Designing a nanobody against lactoylglutathione lyase

The target is lactoylglutathione lyase from Sphingobacteriaceae: MPITDIWAKTFQMCWVTNDFDKAKDLLKAKFDIPKFMVIRDLVPIDQVFEGQTTTDCKFHAAWANGGNFDLEIIQPTGGPLLEFYGEKLSKDKFDLQFHHVGVRYDDDLDGYNNAIAALESKGFEVRMSAGIKDLTKYCYVDMREMLGHYLEIIYFNKAGVDLMATLVTNDFDGE

The starting nanobody, numbered sequentially along its chain, is: QVQLQESGGGLVQPGGSLRLSCAASGTDSSFVATGWYRQAPGKERELVASIIFEEFTNYAESVEGRFTISRDNVKNTLYLQMNSLKPEDTAMYYCRDRPSKSWGQGTQVTVSS

Folding the sequences together gives this model.
Amino acid sequence: MPITDIWAKTFQMCWVTNDFDKAKDLLKAKFDIPKFMVIRDLVPIDQVFEGQTTTDCKFHAAWANGGNFDLEIIQPTGGPLLEFYGEKLSKDKFDLQFHHVGVRYDDDLDGYNNAIAALESKGFEVRMSAGIKDLTKYCYVDMREMLGHYLEIIYFNKAGVDLMATLVTNDFDGE
Amino acid sequence: QVQLQESGGGLVQPGGSLRLSCAASGTDSSFVATGWYRQAPGKERELVASIIFEEFTNYAESVEGRFTISRDNVKNTLYLQMNSLKPEDTAMYYCRDRPSKSWGQGTQVTVSS
């Protein structure tokens, strides 16, 4: 499988922040984003960080229609995510840092697993993986040394696909 | 096509309670992103409460602490428990399934002495 087939599924750009509501409000004002879909205090399932199972990861997330992509904001609030998302975030002032590009596999768990295997065969490693209810499975492939960011690979089941489709049309209840 | 049917409205005294139900039928929607909306005479339709999946809820400030949205995934039914009702809650209440862009026909809630 050519790796460019994986990049062809790109759908998301994500920034991490130390002040979730300030980041959200700033982006709304500066870029004319009408609203974000927001989930606060999200506790993922099946959490693995650097090969070790953990249960204390927690974060806030917001998503918006970015035109040709989904714009994501994350604030880590607990567990290993404080390091994983937050290692470059300022401790003293408002901060907003690019973290990853996301690729998606819709109702295609085999495609998701094959993409991970293909990247691992090229010598890349998964640093973090988890899921959200039974809606998604996801992992972060570490590309920081070569490209300066992570690649997130996301599997969505049908319900997850339906939810994310509301972003394309701005047809969601948001903040 | 998703079809939505609200029920449970009626006339109630201030301080009373009602439970609205929204039954979904048809194909092709997971019912994953749903909400309750209301429209009082002469006013625009407004969000009352929304829920993503079974857990991630959002409420209008005017109803927070008094209303509870919930969902039964097995029955494909959305609920709104309305407690401590006030005259300003009087409206036609609608449920909506966001992915399919479907609306129900509405159920009237009237709060008066």

All structures and binding effects described here come from computation rather than measurement.

Does the A33->Y variant bind at least as well as the starting design, our first reference? Yes, it is predicted to surpass it. In CDR1, alanine only grazes target L163, whereas tyrosine rests against target M37, L163, T166 and F172 and hydrogen-bonds to the D173 backbone. The ring probably fills a largely hydrophobic space that alanine leaves empty. This variant becomes the reference.

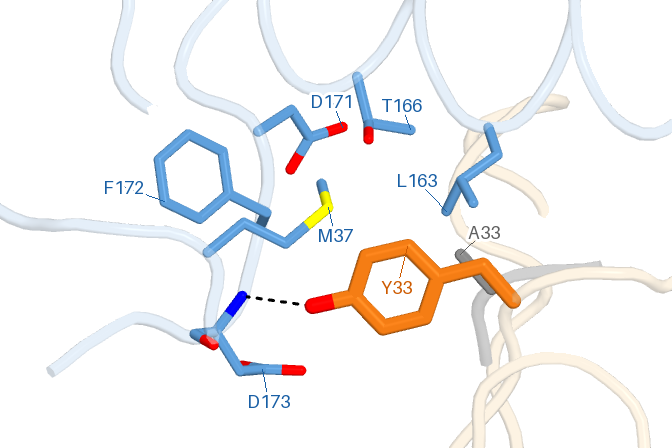
A33->Y is shown with target M37, L163, F172 and D173, with the old side chain gray, the new one orange and the target residues blue. Here and below, any dashes link polar atoms that lie close in one sampled model; the text goes by what most predictions agree on, which may be fewer bonds.

How does Y33->F/F53->L/R96->F affect binding? Unfavorably: predicted binding suffers. Binder F33 keeps the ring's packing but lacks the hydroxyl that bonds to target D173. In CDR2, L53 loses target K133, and in CDR3, F96 gives up a salt bridge to target D171. The missing polar contacts are plausible causes, though their effects cannot be separated.

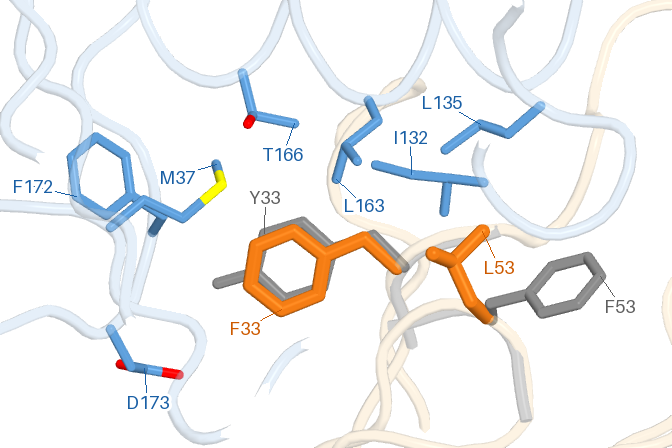
Y33->F/F53->L is shown with target M37, L135, L163 and D173.

If N58->R/R98->Y were built, would it beat the reference? Most likely, yes. In CDR2, N58 hardly reaches target D173, while arginine forms salt bridges with D173 and E175 and hydrogen-bonds to the G174 backbone. In CDR3, Y98 surrenders salt bridges to target D171 and D173 but still lies against F172. Positive charge may serve this acidic tail better from binder position 58, although neither mutation is tested alone. Both enter the reference.

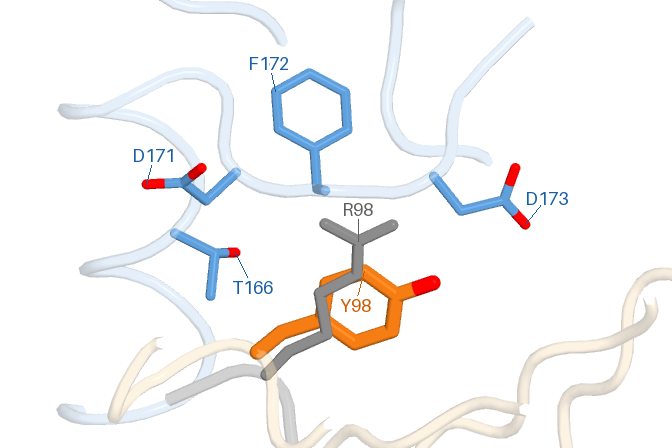
R98->Y is shown with target D171, F172 and D173.

Does S29->Y/F53->L/F56->Y weaken the interaction? No, the modelled interaction is essentially unaffected, and the reference stays. Binder Y56 adds a hydrogen bond to the backbone of target V43, L53 trades target K133 for I39 and L163, and binder position 29 remains out of steady contact. Meanwhile, binder S30 lets go of target A159 and D162, so gains and losses may cancel.

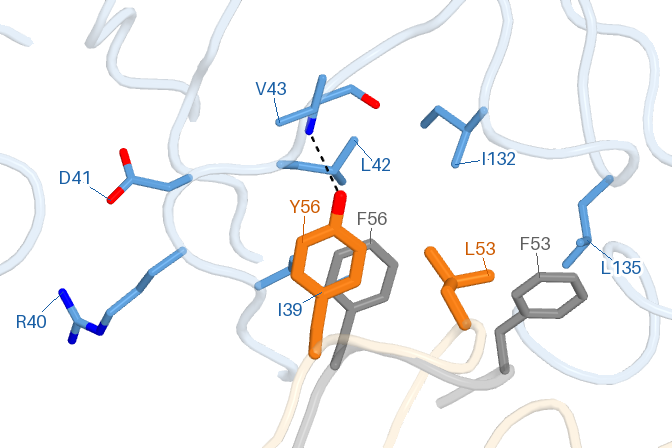
F53->L/F56->Y is shown with target I39, L42, V43 and L135.

Is K101->R at least as good as the reference? Yes, it is predicted to match it, though it is not adopted. At this CDR3 position, both lysine and arginine touch target T169 and form a salt bridge with D171. Either positive side chain seems able to do the job.

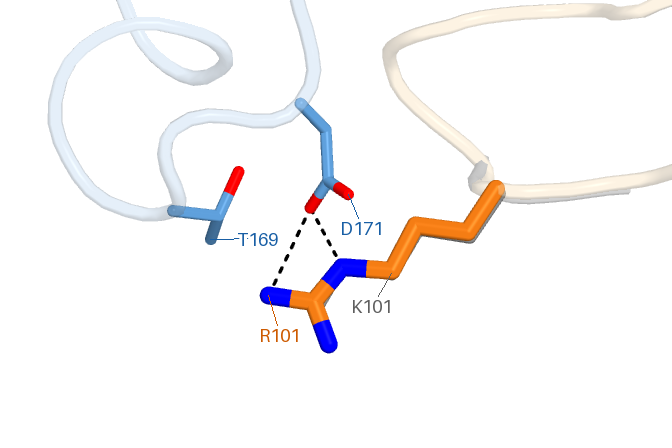
K101->R is shown with target T169 and D171.

What is the effect of P99->V? It is neutral: computed binding is about the same, and the reference keeps proline. This CDR3 proline sits against target D162 and T166, while valine touches only D162. Neither the rigid ring nor its contact with target T166 appears essential.

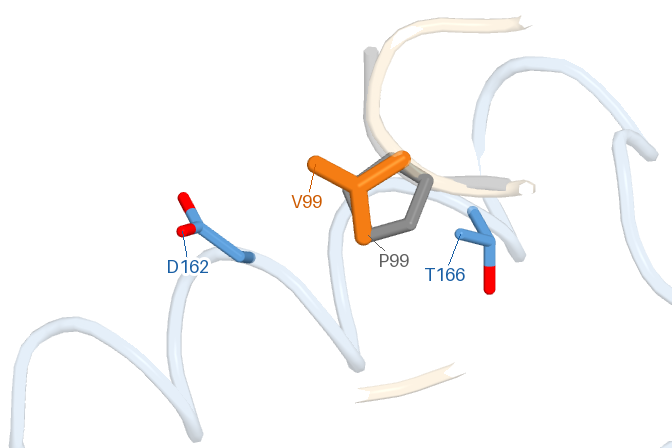
P99->V is shown with target D162 and T166.

Would S50->G/R58->L/Y98->W outperform the reference? Probably not; it is predicted to fall far short. The variant cannot be placed reliably on the target, so its new contacts are unknown. It removes the CDR2 serine that hydrogen-bonds to target D173 and the arginine that pairs with D173 and E175, and enlarges the ring beside target F172. A lost grip on the acidic tail is a reasonable guess.

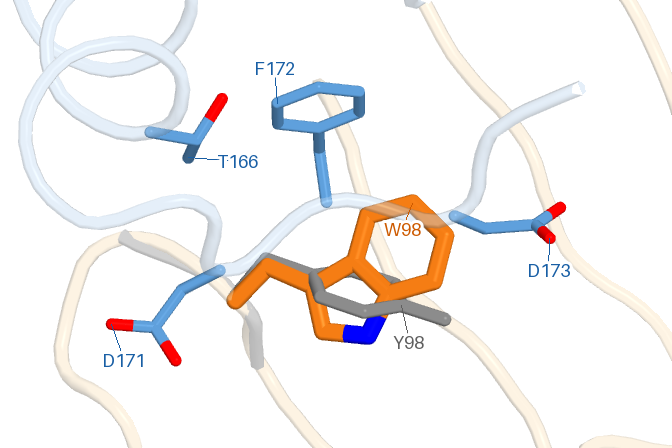
Y98->W is shown laid onto the reference's pose, with target D171, F172 and D173.

Does F56->Y/R58->K/K101->G loosen the interaction? No, predicted binding hardly changes, and the reference stands. Binder K58 keeps a salt bridge only to target E175, G101 loses target T169 and D171, and binder E55 parts from target K133. The hydrogen bond from binder Y56 to the target V43 backbone may compensate, or the lost contacts may matter little while position 58 stays positive.

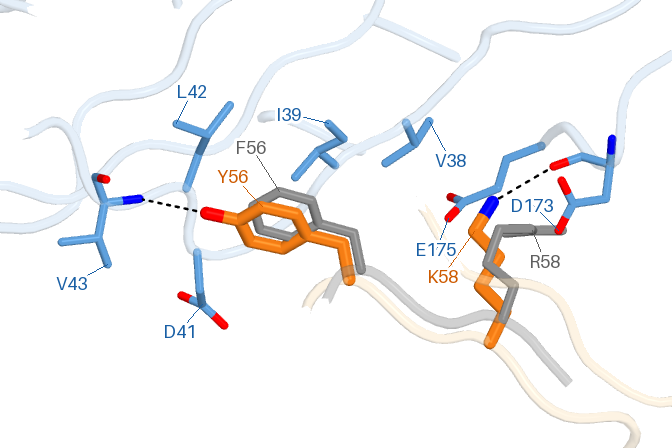
F56->Y/R58->K is shown with target I39, V43, D173 and E175.

Does V32->L clear the bar set by the reference? No, it is predicted to fall short. The CDR1 valine nestles against target helix residues A159, D162 and L163. Leucine keeps only A159 of these and reaches target L135, while the neighboring binder Y33 loses target T166. The longer side chain apparently fits less well against the helix.

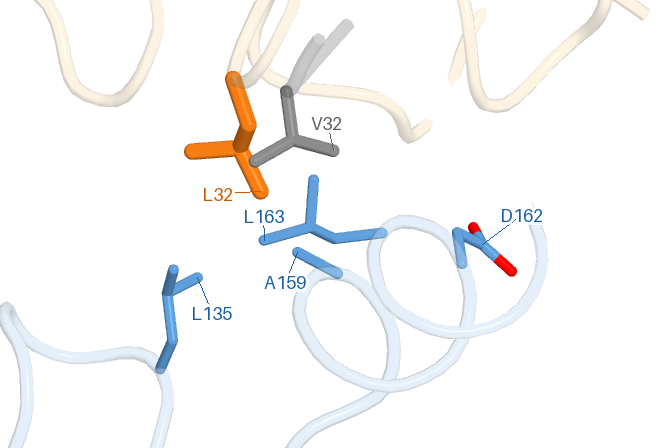
V32->L is shown with target L135, A159, D162 and L163.

What does V32->I/F56->L/R58->Y do to binding? Predicted binding suffers greatly. Binder Y58 makes no lasting contact where arginine holds target D173, G174 and E175. Binder I32 exchanges target A159 and D162 for L135, and binder L56 loses target L42. Losing the charge pairing while disturbing the packing could explain so large a drop.

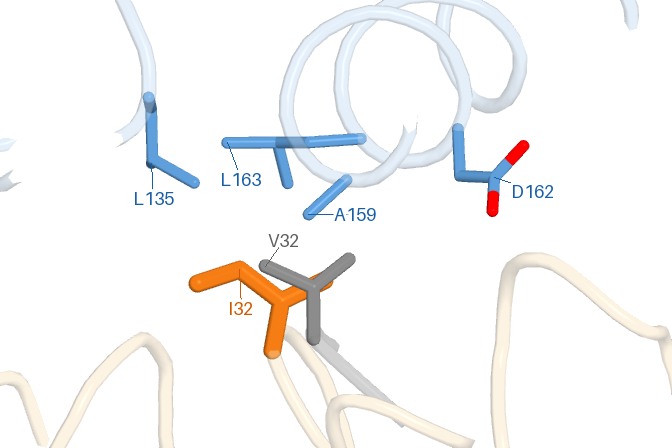
V32->I is shown with target L135, A159, D162 and L163.

Assuming I52->V/F53->Y/R58->T were made, would it beat the reference? Probably not; weaker binding is expected. Binder Y53 gains a hydrogen bond to target D134, but the smaller V52 in CDR2 loses target M37 and I39, and binder T58 does not hold the tail. New hydrogen bonds from binder Y37 and Y98 to target D173 seem insufficient to replace the lost packing and salt bridges.

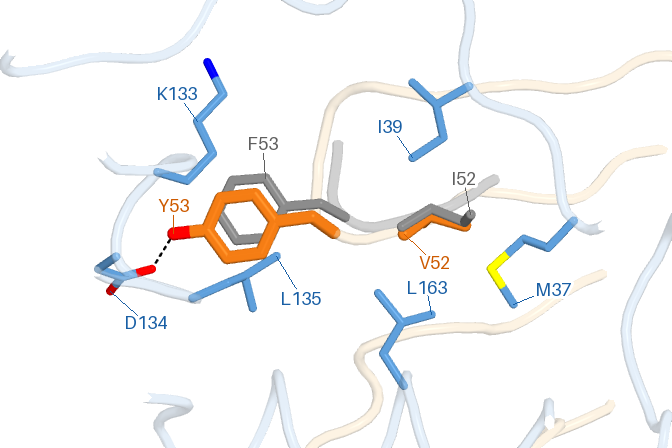
I52->V/F53->Y is shown with target M37, I39, D134 and L163.

Does S29->Y/V32->L weaken the interaction? Yes, it is predicted to. Binder Y29, like serine, finds no stable partner, and L32 again leaves target D162 and L163 for L135. The contact changes repeat those of V32->L alone, which points to leucine as the cause.

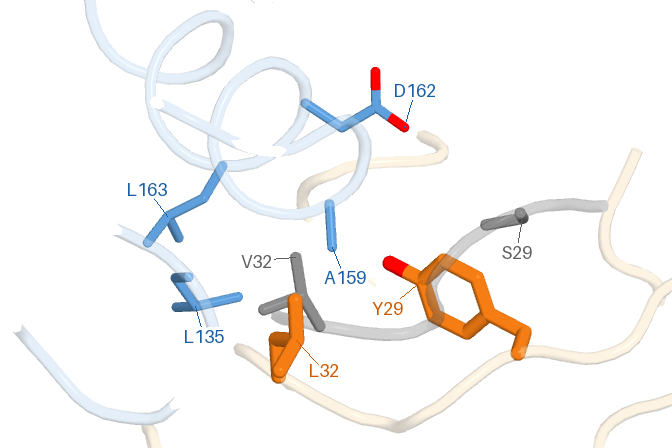
S29->Y/V32->L is shown with target L135, A159, D162 and L163.

Does S29->Y/F53->L/P99->V measure up to the reference? Yes, and its predicted binding surpasses it. Binder L53 touches target D134 and L135 rather than K133 and L135, V99 keeps target D162 but not T166, and Y29 has no steady contact. Binder Y33 gains packing against target D173, while binder S30 and V32 lose contacts with the helix. Each mutation has already appeared in a neutral trial, and the contacts do not explain why this combination helps. All three enter the reference.

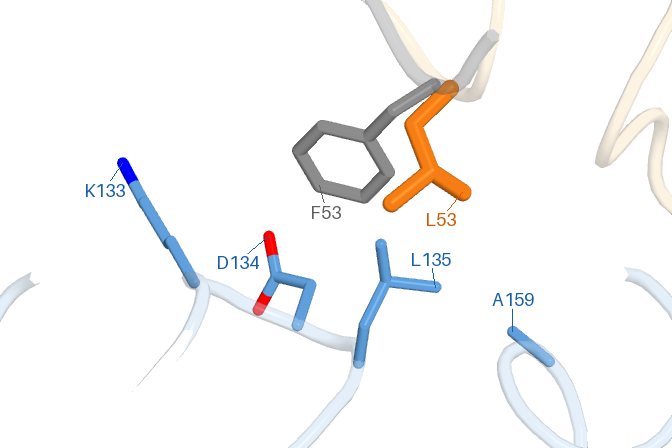
F53->L is shown with target K133, D134 and L135.

How does binding respond to D28->E/F31->I/V32->L? It is predicted to fall sharply. CDR1 positions 28 and 31 have no firm target contact before or after. Binder L32 adds target L163, but binder I52 loses that residue, and Y33 loses hydrogen bonding to target D173. Leucine may again disturb its neighbors, and the other mutations might reshape the loop, but the contacts leave the size of the drop unexplained.

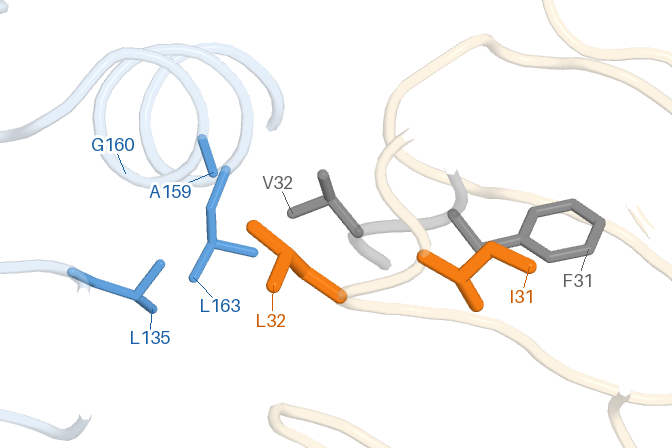
F31->I/V32->L is shown with target L135, A159, G160 and L163.

Would a nanobody carrying R58->E bind better than the reference? Probably not; it is expected to fall short. The salt bridges to target D173 and E175 vanish, glutamate puts a negative charge near E175, and binder Y33 loses hydrogen bonding to target D173. As a lone mutation, this is the clearest sign that position 58 should complement the tail's charge.

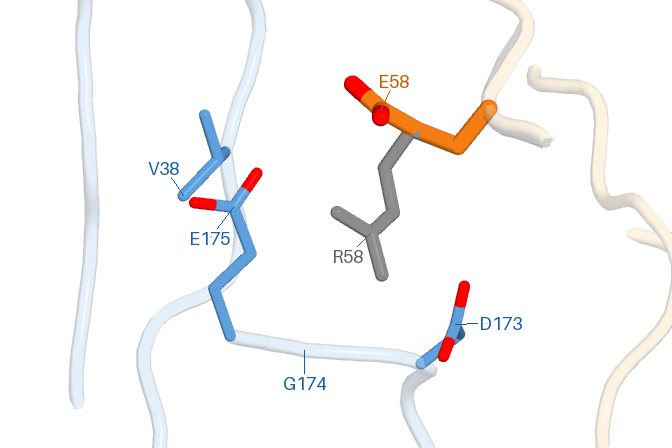
R58->E is shown with target D173, G174 and E175.

Does V99->W/K101->R weaken binding? Yes, the modelled interaction weakens. Binder W99 touches target D162 as valine does, R101 preserves the salt bridge to target D171, and L53 slips off target D134. Since K101->R alone is neutral in an earlier reference, the bulky tryptophan is the likelier cause, though its own contacts do not show why.

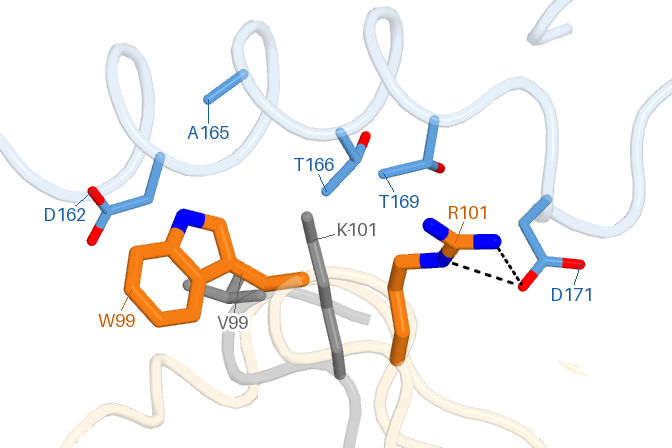
V99->W/K101->R is shown with target D162, T166, T169 and D171.

The best design overall carries S29->Y/A33->Y/F53->L/N58->R/R98->Y/P99->V. It is predicted to bind far better than the start, with a confidently modelled interface.

Its sequence is: QVQLQESGGGLVQPGGSLRLSCAASGTDYSFVYTGWYRQAPGKERELVASIILEEFTRYAESVEGRFTISRDNVKNTLYLQMNSLKPEDTAMYYCRDYVSKSWGQGTQVTVSS

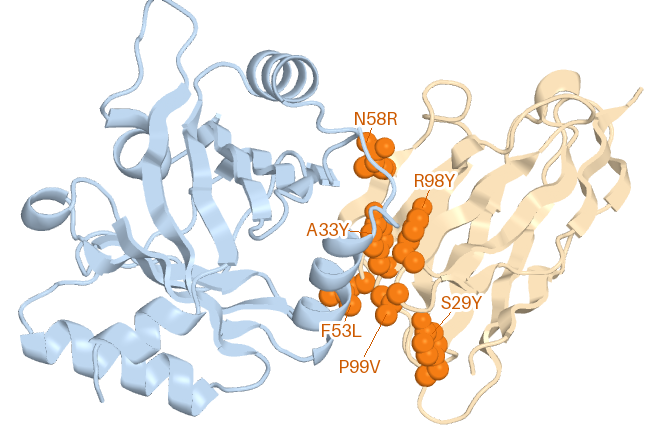
The final complex is shown with the target pale blue, the binder pale orange and the side chains that differ from the start as orange spheres.

The predictions favor a binder that holds the target's acidic tail, D171 to E175, while covering the hydrophobic surface beside it. Tyrosine at binder position 33 does both, with its ring on target M37, L163 and F172 and its hydroxyl at D173. Binder position 58 favors a positive side chain, with arginine reaching both target D173 and E175. Around these, binder S50 hydrogen-bonds to target D173, Y98 lies along the tail, and R96 and K101 pair with target D171, although binder K101 appears replaceable.

For packing, the predictions favor a compact valine at binder position 32 and hydrophobic side chains at 52, 53 and 56, with Y29, L53 and V99 showing a benefit only as a set. They argue against enlarging V32 or making position 58 acidic. From combined mutations, and so less certainly, they also discourage an uncharged residue at 58, tryptophan at 99, and removing the polar groups at 33, 50 and 96.